Mutating a nanobody against a Sphingomonadales response regulator

The surface this nanobody covers, on a response regulator from Sphingomonadales, consists of a loop, the strand it leads into, and the neighboring helices. All structures and binding outcomes here are computed predictions, and none comes from an assay.

The target sequence is: MSNPTILLLEDEPLILMDLEFAAEDHGCKVFCASEVAKALAHLEQQSIDVAILDVTLKGTENCVPVAEELDRRGIPYLLHSGDLNRADERVRNLGAMHLPKPADSGHVIETALNLLKENA

The starting nanobody is: QLQLVETGGGLVKPGGSLRLSCVVSGFSFGNRIYAWVRQAPGKELEWVSSIQPYTGIAYYEDSVKGRFTISTDNAKNTLYLQMSSLKPEDTAVYYCARANNFFRLSSAKHWGQGTQVTVSS

Numbering runs sequentially along each chain, not by an antibody scheme. Each variant is made from the running best, initially the starting design, and compared with it.

What happens with R32N in CDR1, A58T in CDR2 and N101G in CDR3? The calculation disfavors them. Binder R32 forms a salt bridge with target E118 and binder N101 hydrogen-bonds to the target backbone at L94 and G95, while position 58 has no steady contact. The variant has no reliable pose, plausibly because it gives up both polar links.

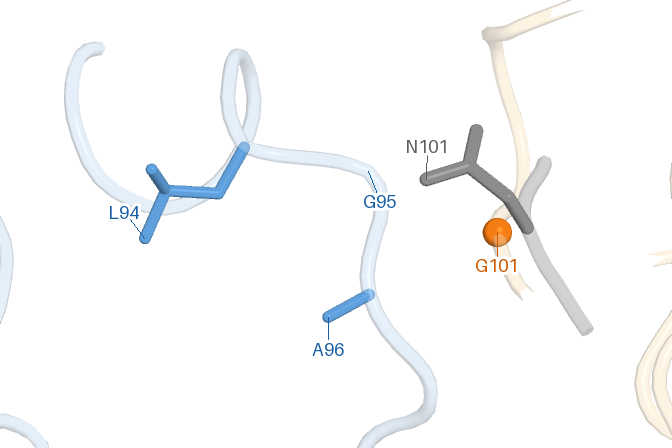
N101G is shown beside target L94, G95 and A96, with the old side chain gray, the new orange and the target blue. These views use one predicted model apiece and draw its polar contacts as dashes; a bond that most other predictions lack is treated as absent in the text.

And if N101G comes with S106G and K109Y, all in CDR3? This too is disfavored, and its placement is uncertain. Binder S106 and K109 have little or no contact to lose, so suspicion falls on the missing asparagine, though added glycines could also loosen the loop.

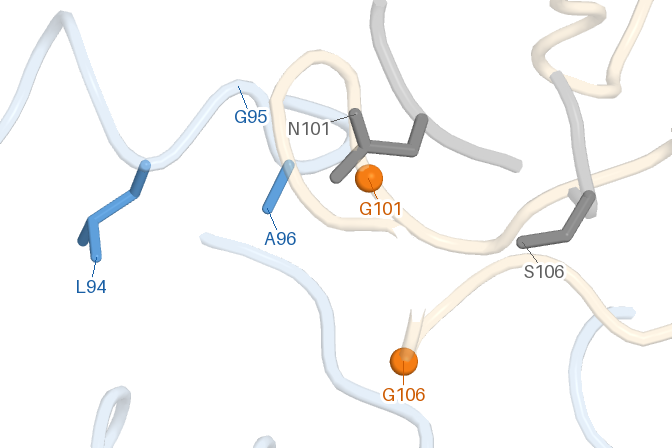
N101G and S106G are shown with target L94, G95 and A96.

How do R32K, F103Y and H110N fare? They are disfavored, with no dependable pose. Binder F103 in CDR3 rests against target N93 and G95, where a hydroxyl may fit poorly. The other two mutations alter residues that meet target E118, so the cause stays open.

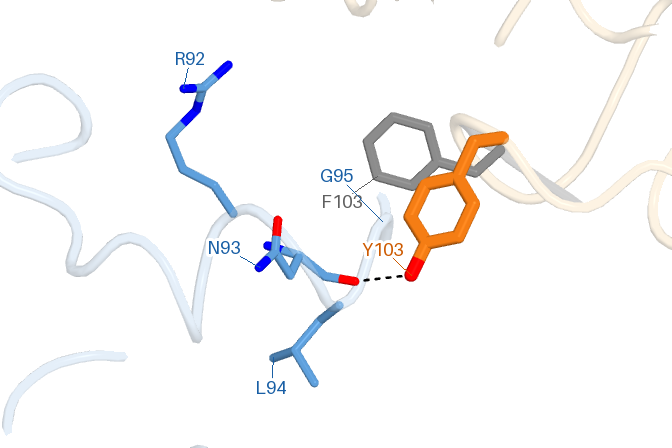
F103Y is shown beside target R92 through G95.

What about N31D in CDR1, with N100L and R104K in CDR3? The calculation strongly favors this variant, which becomes the running best. Binder position 31 gives up its hydrogen bond to target T111, lysine keeps the salt bridge to target D71, and binder R32 gains a hydrogen bond to the backbone of target N114. Leucine may suit the nonpolar target M97 and L115, but it only grazes them, and the contacts do not fully explain the gain.

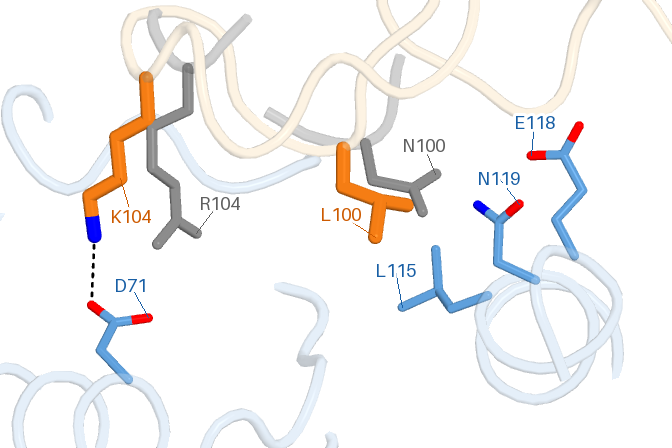
N100L and R104K are shown with target D71, L115, E118 and N119.

From this new base, what do R32F, I33D and L100V do? They are strongly disfavored, leaving no trustworthy pose. Binder I33 in CDR1 lies against target M97, likely a poor neighbor for a charged aspartate. The variant also forfeits a salt bridge and shortens the leucine.

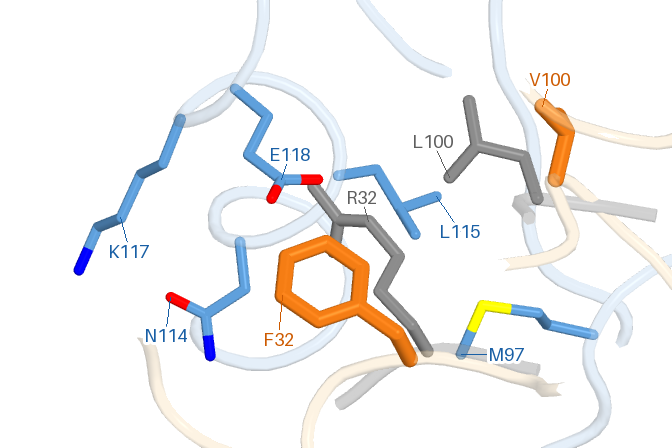
L100V and R32F, laid onto the earlier pose, are shown near target M97, N114, L115 and E118.

Suppose we make D31I, I33Y and, in CDR2, Y59W? The calculation strongly disfavors the set and cannot place it reliably. The original residues at 31 and 33 meet target M97, and the one at 59 brushes target R92, so larger side chains may crowd the interface.

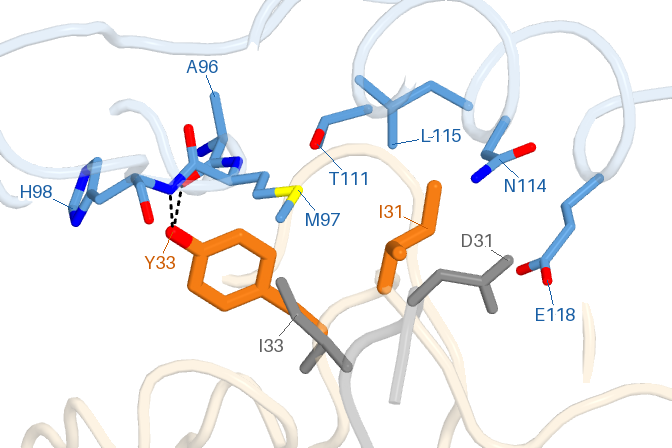
I33Y and D31I are shown near target M97, H98, T111 and N114.

Where do R32F, N101S and K109S lead? To a strongly disfavored variant with no settled pose. Serine can hydrogen-bond, but may be too short to reach the target backbone as binder N101 does. Binder K109 has only a glancing contact with target N119 to lose.

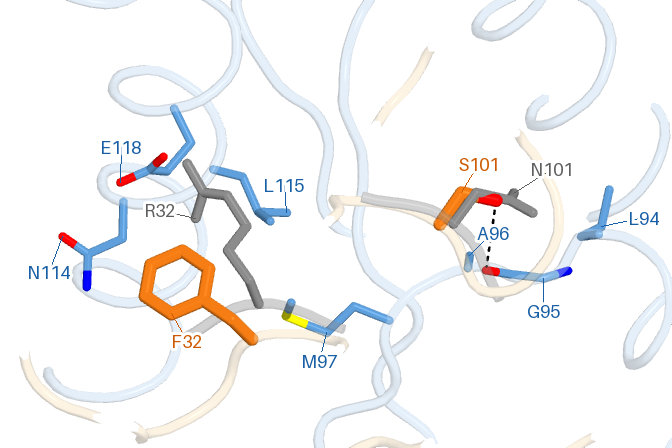
R32F and N101S are shown with target L94, G95, N114 and E118.

What would you expect of D31Y, Q52L and F103N? They are heavily disfavored, and no clear pose emerges. Leucine cannot make the hydrogen bond from binder Q52 in CDR2 to the backbone of target H98, and asparagine removes the ring lying on target N93 and G95. Any of the three could be responsible.

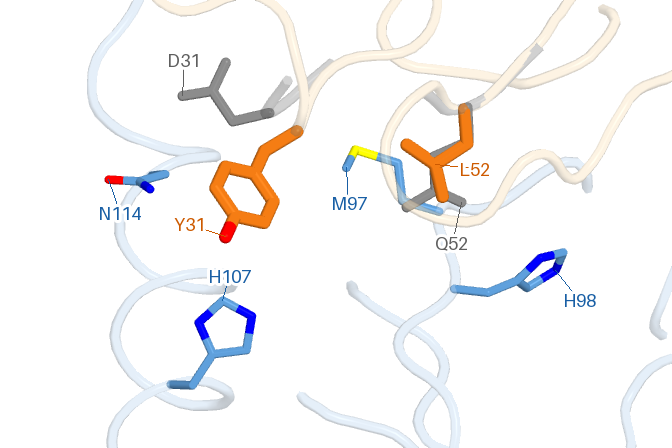
D31Y and Q52L, laid onto the earlier pose, are shown with target M97, H98, H107 and N114.

How about Y54F, N101T and F103S? The calculation strongly disfavors them, again without a reliable placement. Binder Y54 in CDR2 loses the hydroxyl available to bond with target H107, while two CDR3 side chains that hold target G95 change at once, perhaps the greater cost.

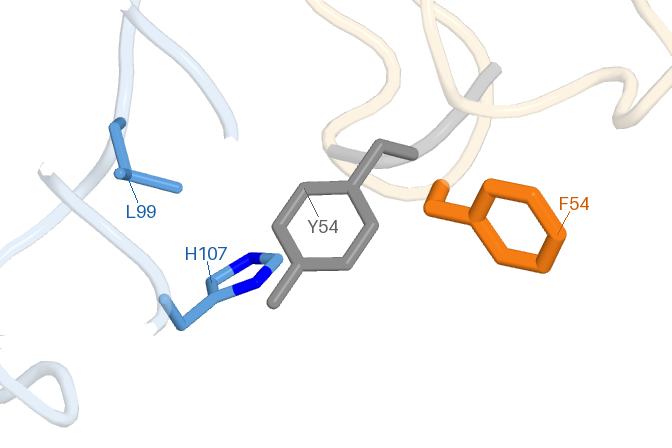
Y54F is shown beside target L99 and H107.

What comes of D31V, L100M and F102T? The variant is disfavored. Valine nestles among target L78, M97, H98, L99 and T111, methionine meets target M97 and L115, and threonine preserves the backbone bond from CDR3 to target G95. However, binder Q52 moves its hydrogen bond from target H98 to A96, and binder T55 leaves target P100. The new packing may come at the expense of CDR2.

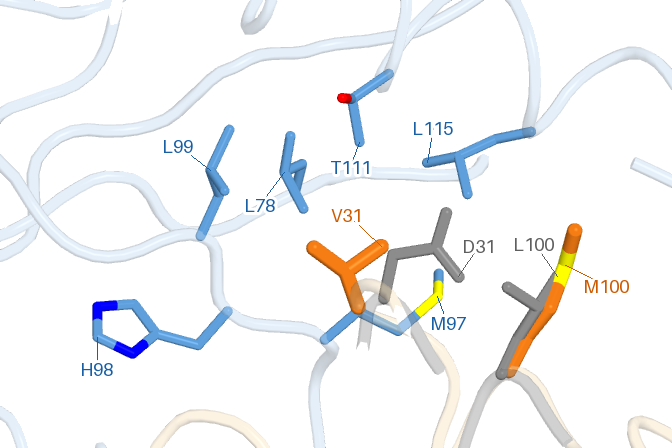
D31V and L100M are shown near target L78, M97, T111 and L115, with the old binder laid onto the new pose.

Do R32H, Y54Q and I57G help or hurt? They are disfavored by the calculation. Histidine loses the salt bridge to target E118 and the bond to target N114. In CDR2, glutamine still bonds to target H107 but no longer covers target L99, and glycine abandons target H98. Thinner contact is the likely explanation.

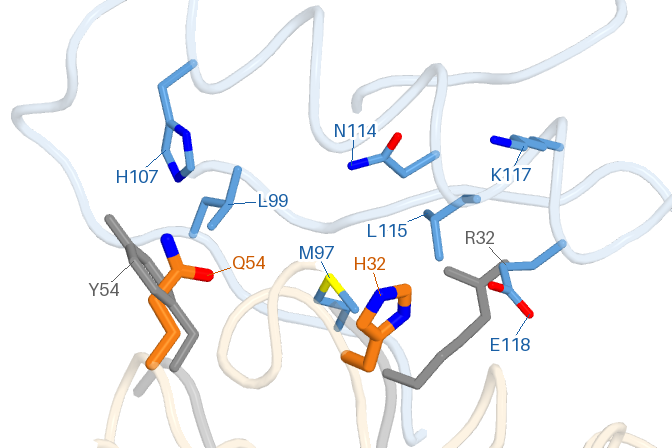
R32H and Y54Q are shown with target L99, H107, N114 and E118.

What if R32N and N101G are joined by F103R? The result is strongly disfavored and has no dependable pose. A salt bridge to target E118, bonds to the target backbone and the ring against target N93 all lose the side chains that supply them.

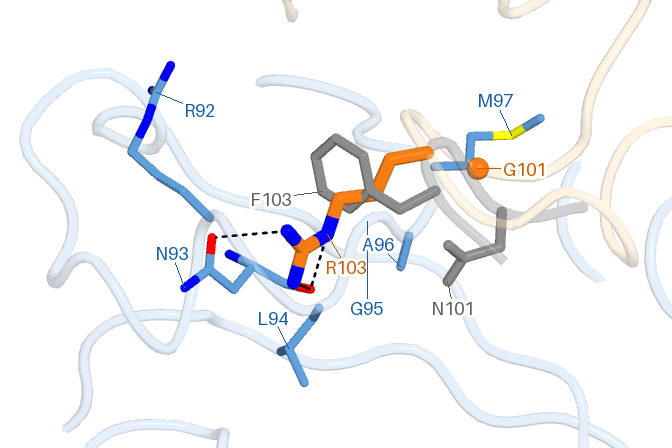
F103R and N101G are shown beside target R92 through M97.

How does the calculation treat R32F, Q52S and K104R? It favors them, and all three enter the running best. Phenylalanine trades arginine's polar links for packing against target N114, L115 and E118. Serine drops the bond to target H98, while arginine at 104 maintains the bridge to target D71. Binder S28 and D31 gain hydrogen bonds to target N114 and T111 respectively, suggesting that CDR1 sits better on the helix. R32F also appears in two strongly disfavored variants, so the accompanying mutations evidently matter.

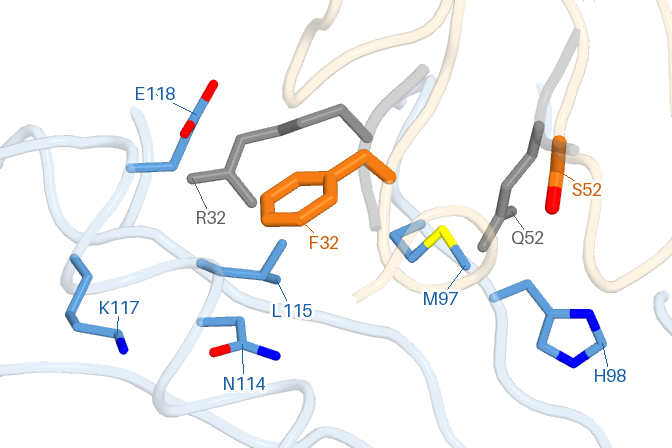
R32F and Q52S are shown with target M97, H98, N114, L115 and E118.

Now what of N101S, S106G and K109R? These are strongly disfavored, with no clear placement. Binder K109 now leans on target E118, and arginine at least keeps its charge, while binder S106 has no steady partner. Disturbed bonds from binder N101 to the target backbone are again a plausible cause.

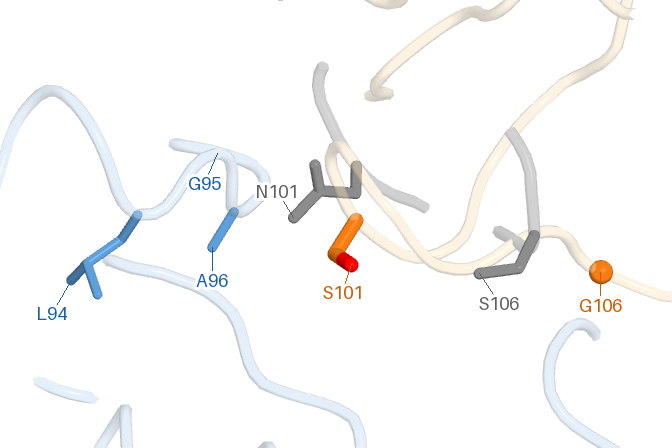
N101S and S106G are shown with target L94, G95 and A96.

Which way do G30I, D31N and R104K move the design? The calculation strongly disfavors them. Binder D31 now hydrogen-bonds to target H107, T111 and N114, whereas asparagine retains only the threonine partner. Isoleucine finds no steady contact and may strain CDR1 where glycine allows flexibility. The bridge to target D71 survives, which points toward the CDR1 mutations.

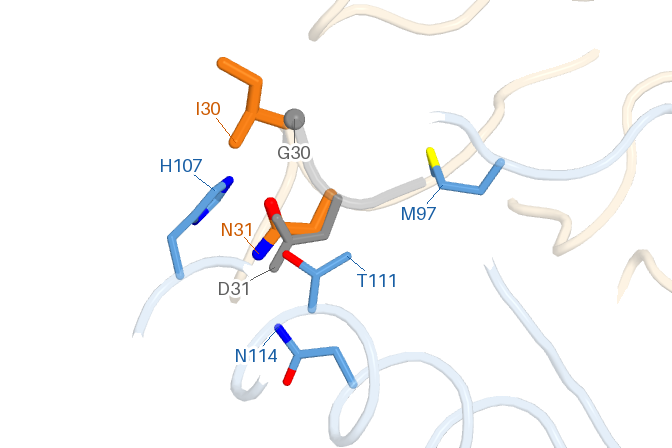
D31N and G30I are shown with target M97, H107, T111 and N114.

What follows from T55I, F102W and F103L? The variant is heavily disfavored and its pose is uncertain. Binder T55 rests on target P100, and the two phenylalanines cover target N93, G95 and A96. All the replacements are hydrophobic, so shape probably matters here as well.

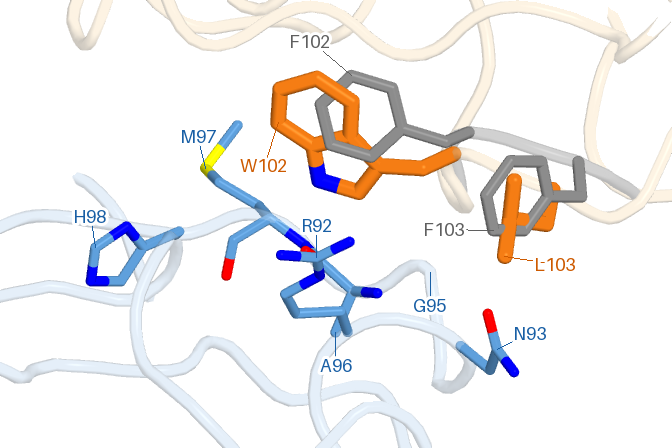
F102W and F103L are shown near target N93, G95, A96 and M97.

And D31E, N101H and K109F? They are strongly disfavored, with no reliable pose. Glutamate may overshoot aspartate's partners on the target helix, histidine may not reproduce asparagine's bonds to target L94 and G95, and phenylalanine removes a positive charge beside target E118.

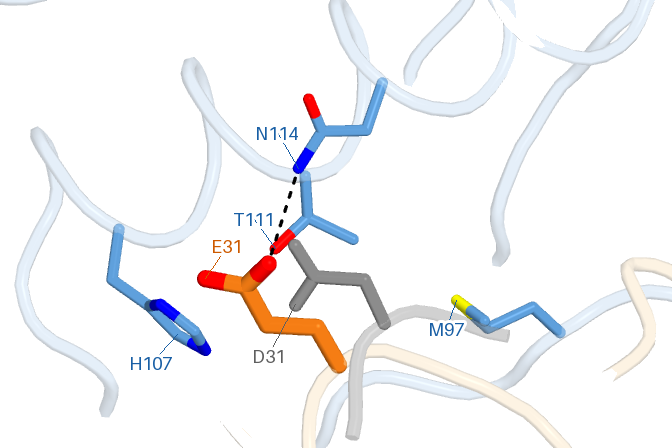
D31E is shown with target M97, H107, T111 and N114.

The best design overall, strongly favored over the start and with a confidently predicted interface, carries N31D, R32F, Q52S and N100L, with position 104 back at arginine: QLQLVETGGGLVKPGGSLRLSCVVSGFSFGDFIYAWVRQAPGKELEWVSSISPYTGIAYYEDSVKGRFTISTDNAKNTLYLQMSSLKPEDTAVYYCARALNFFRLSSAKHWGQGTQVTVSS

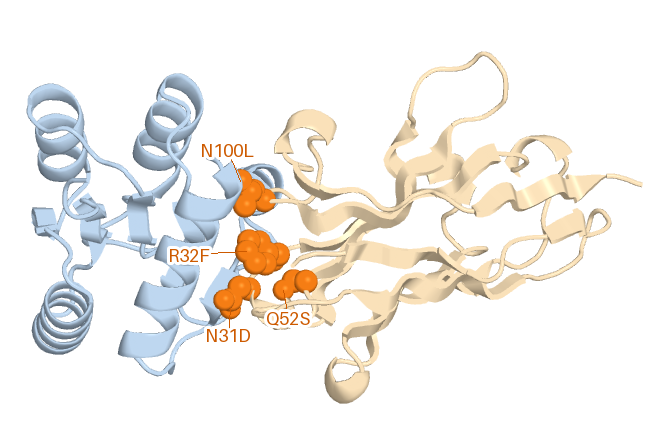
The whole complex is shown with the target pale blue, the binder pale orange and the side chains that differ from the start as orange spheres.

So what does this target want? No mutation is tested alone, so each preference is an inference. Around target G95, the predictions favor a CDR3 with asparagine at 101 to bond to the backbone and phenylalanines at 102 and 103 to cover it. They favor a positive side chain at binder 104 facing target D71, and leucine at binder 100 beside target L115, with binder R98 retained opposite target E118.

Along the target helix from H107 to E118, they favor aspartate at binder 31 for hydrogen bonds and phenylalanine at 32 for packing, in combination with serine at 52. Binder I33, Y54 and T55 cover target M97, L99 and P100. The predictions weigh against variants that replace binder N101 or F103, put charge or bulk at 33, enlarge the glycine at 30, or strip the packing from CDR2.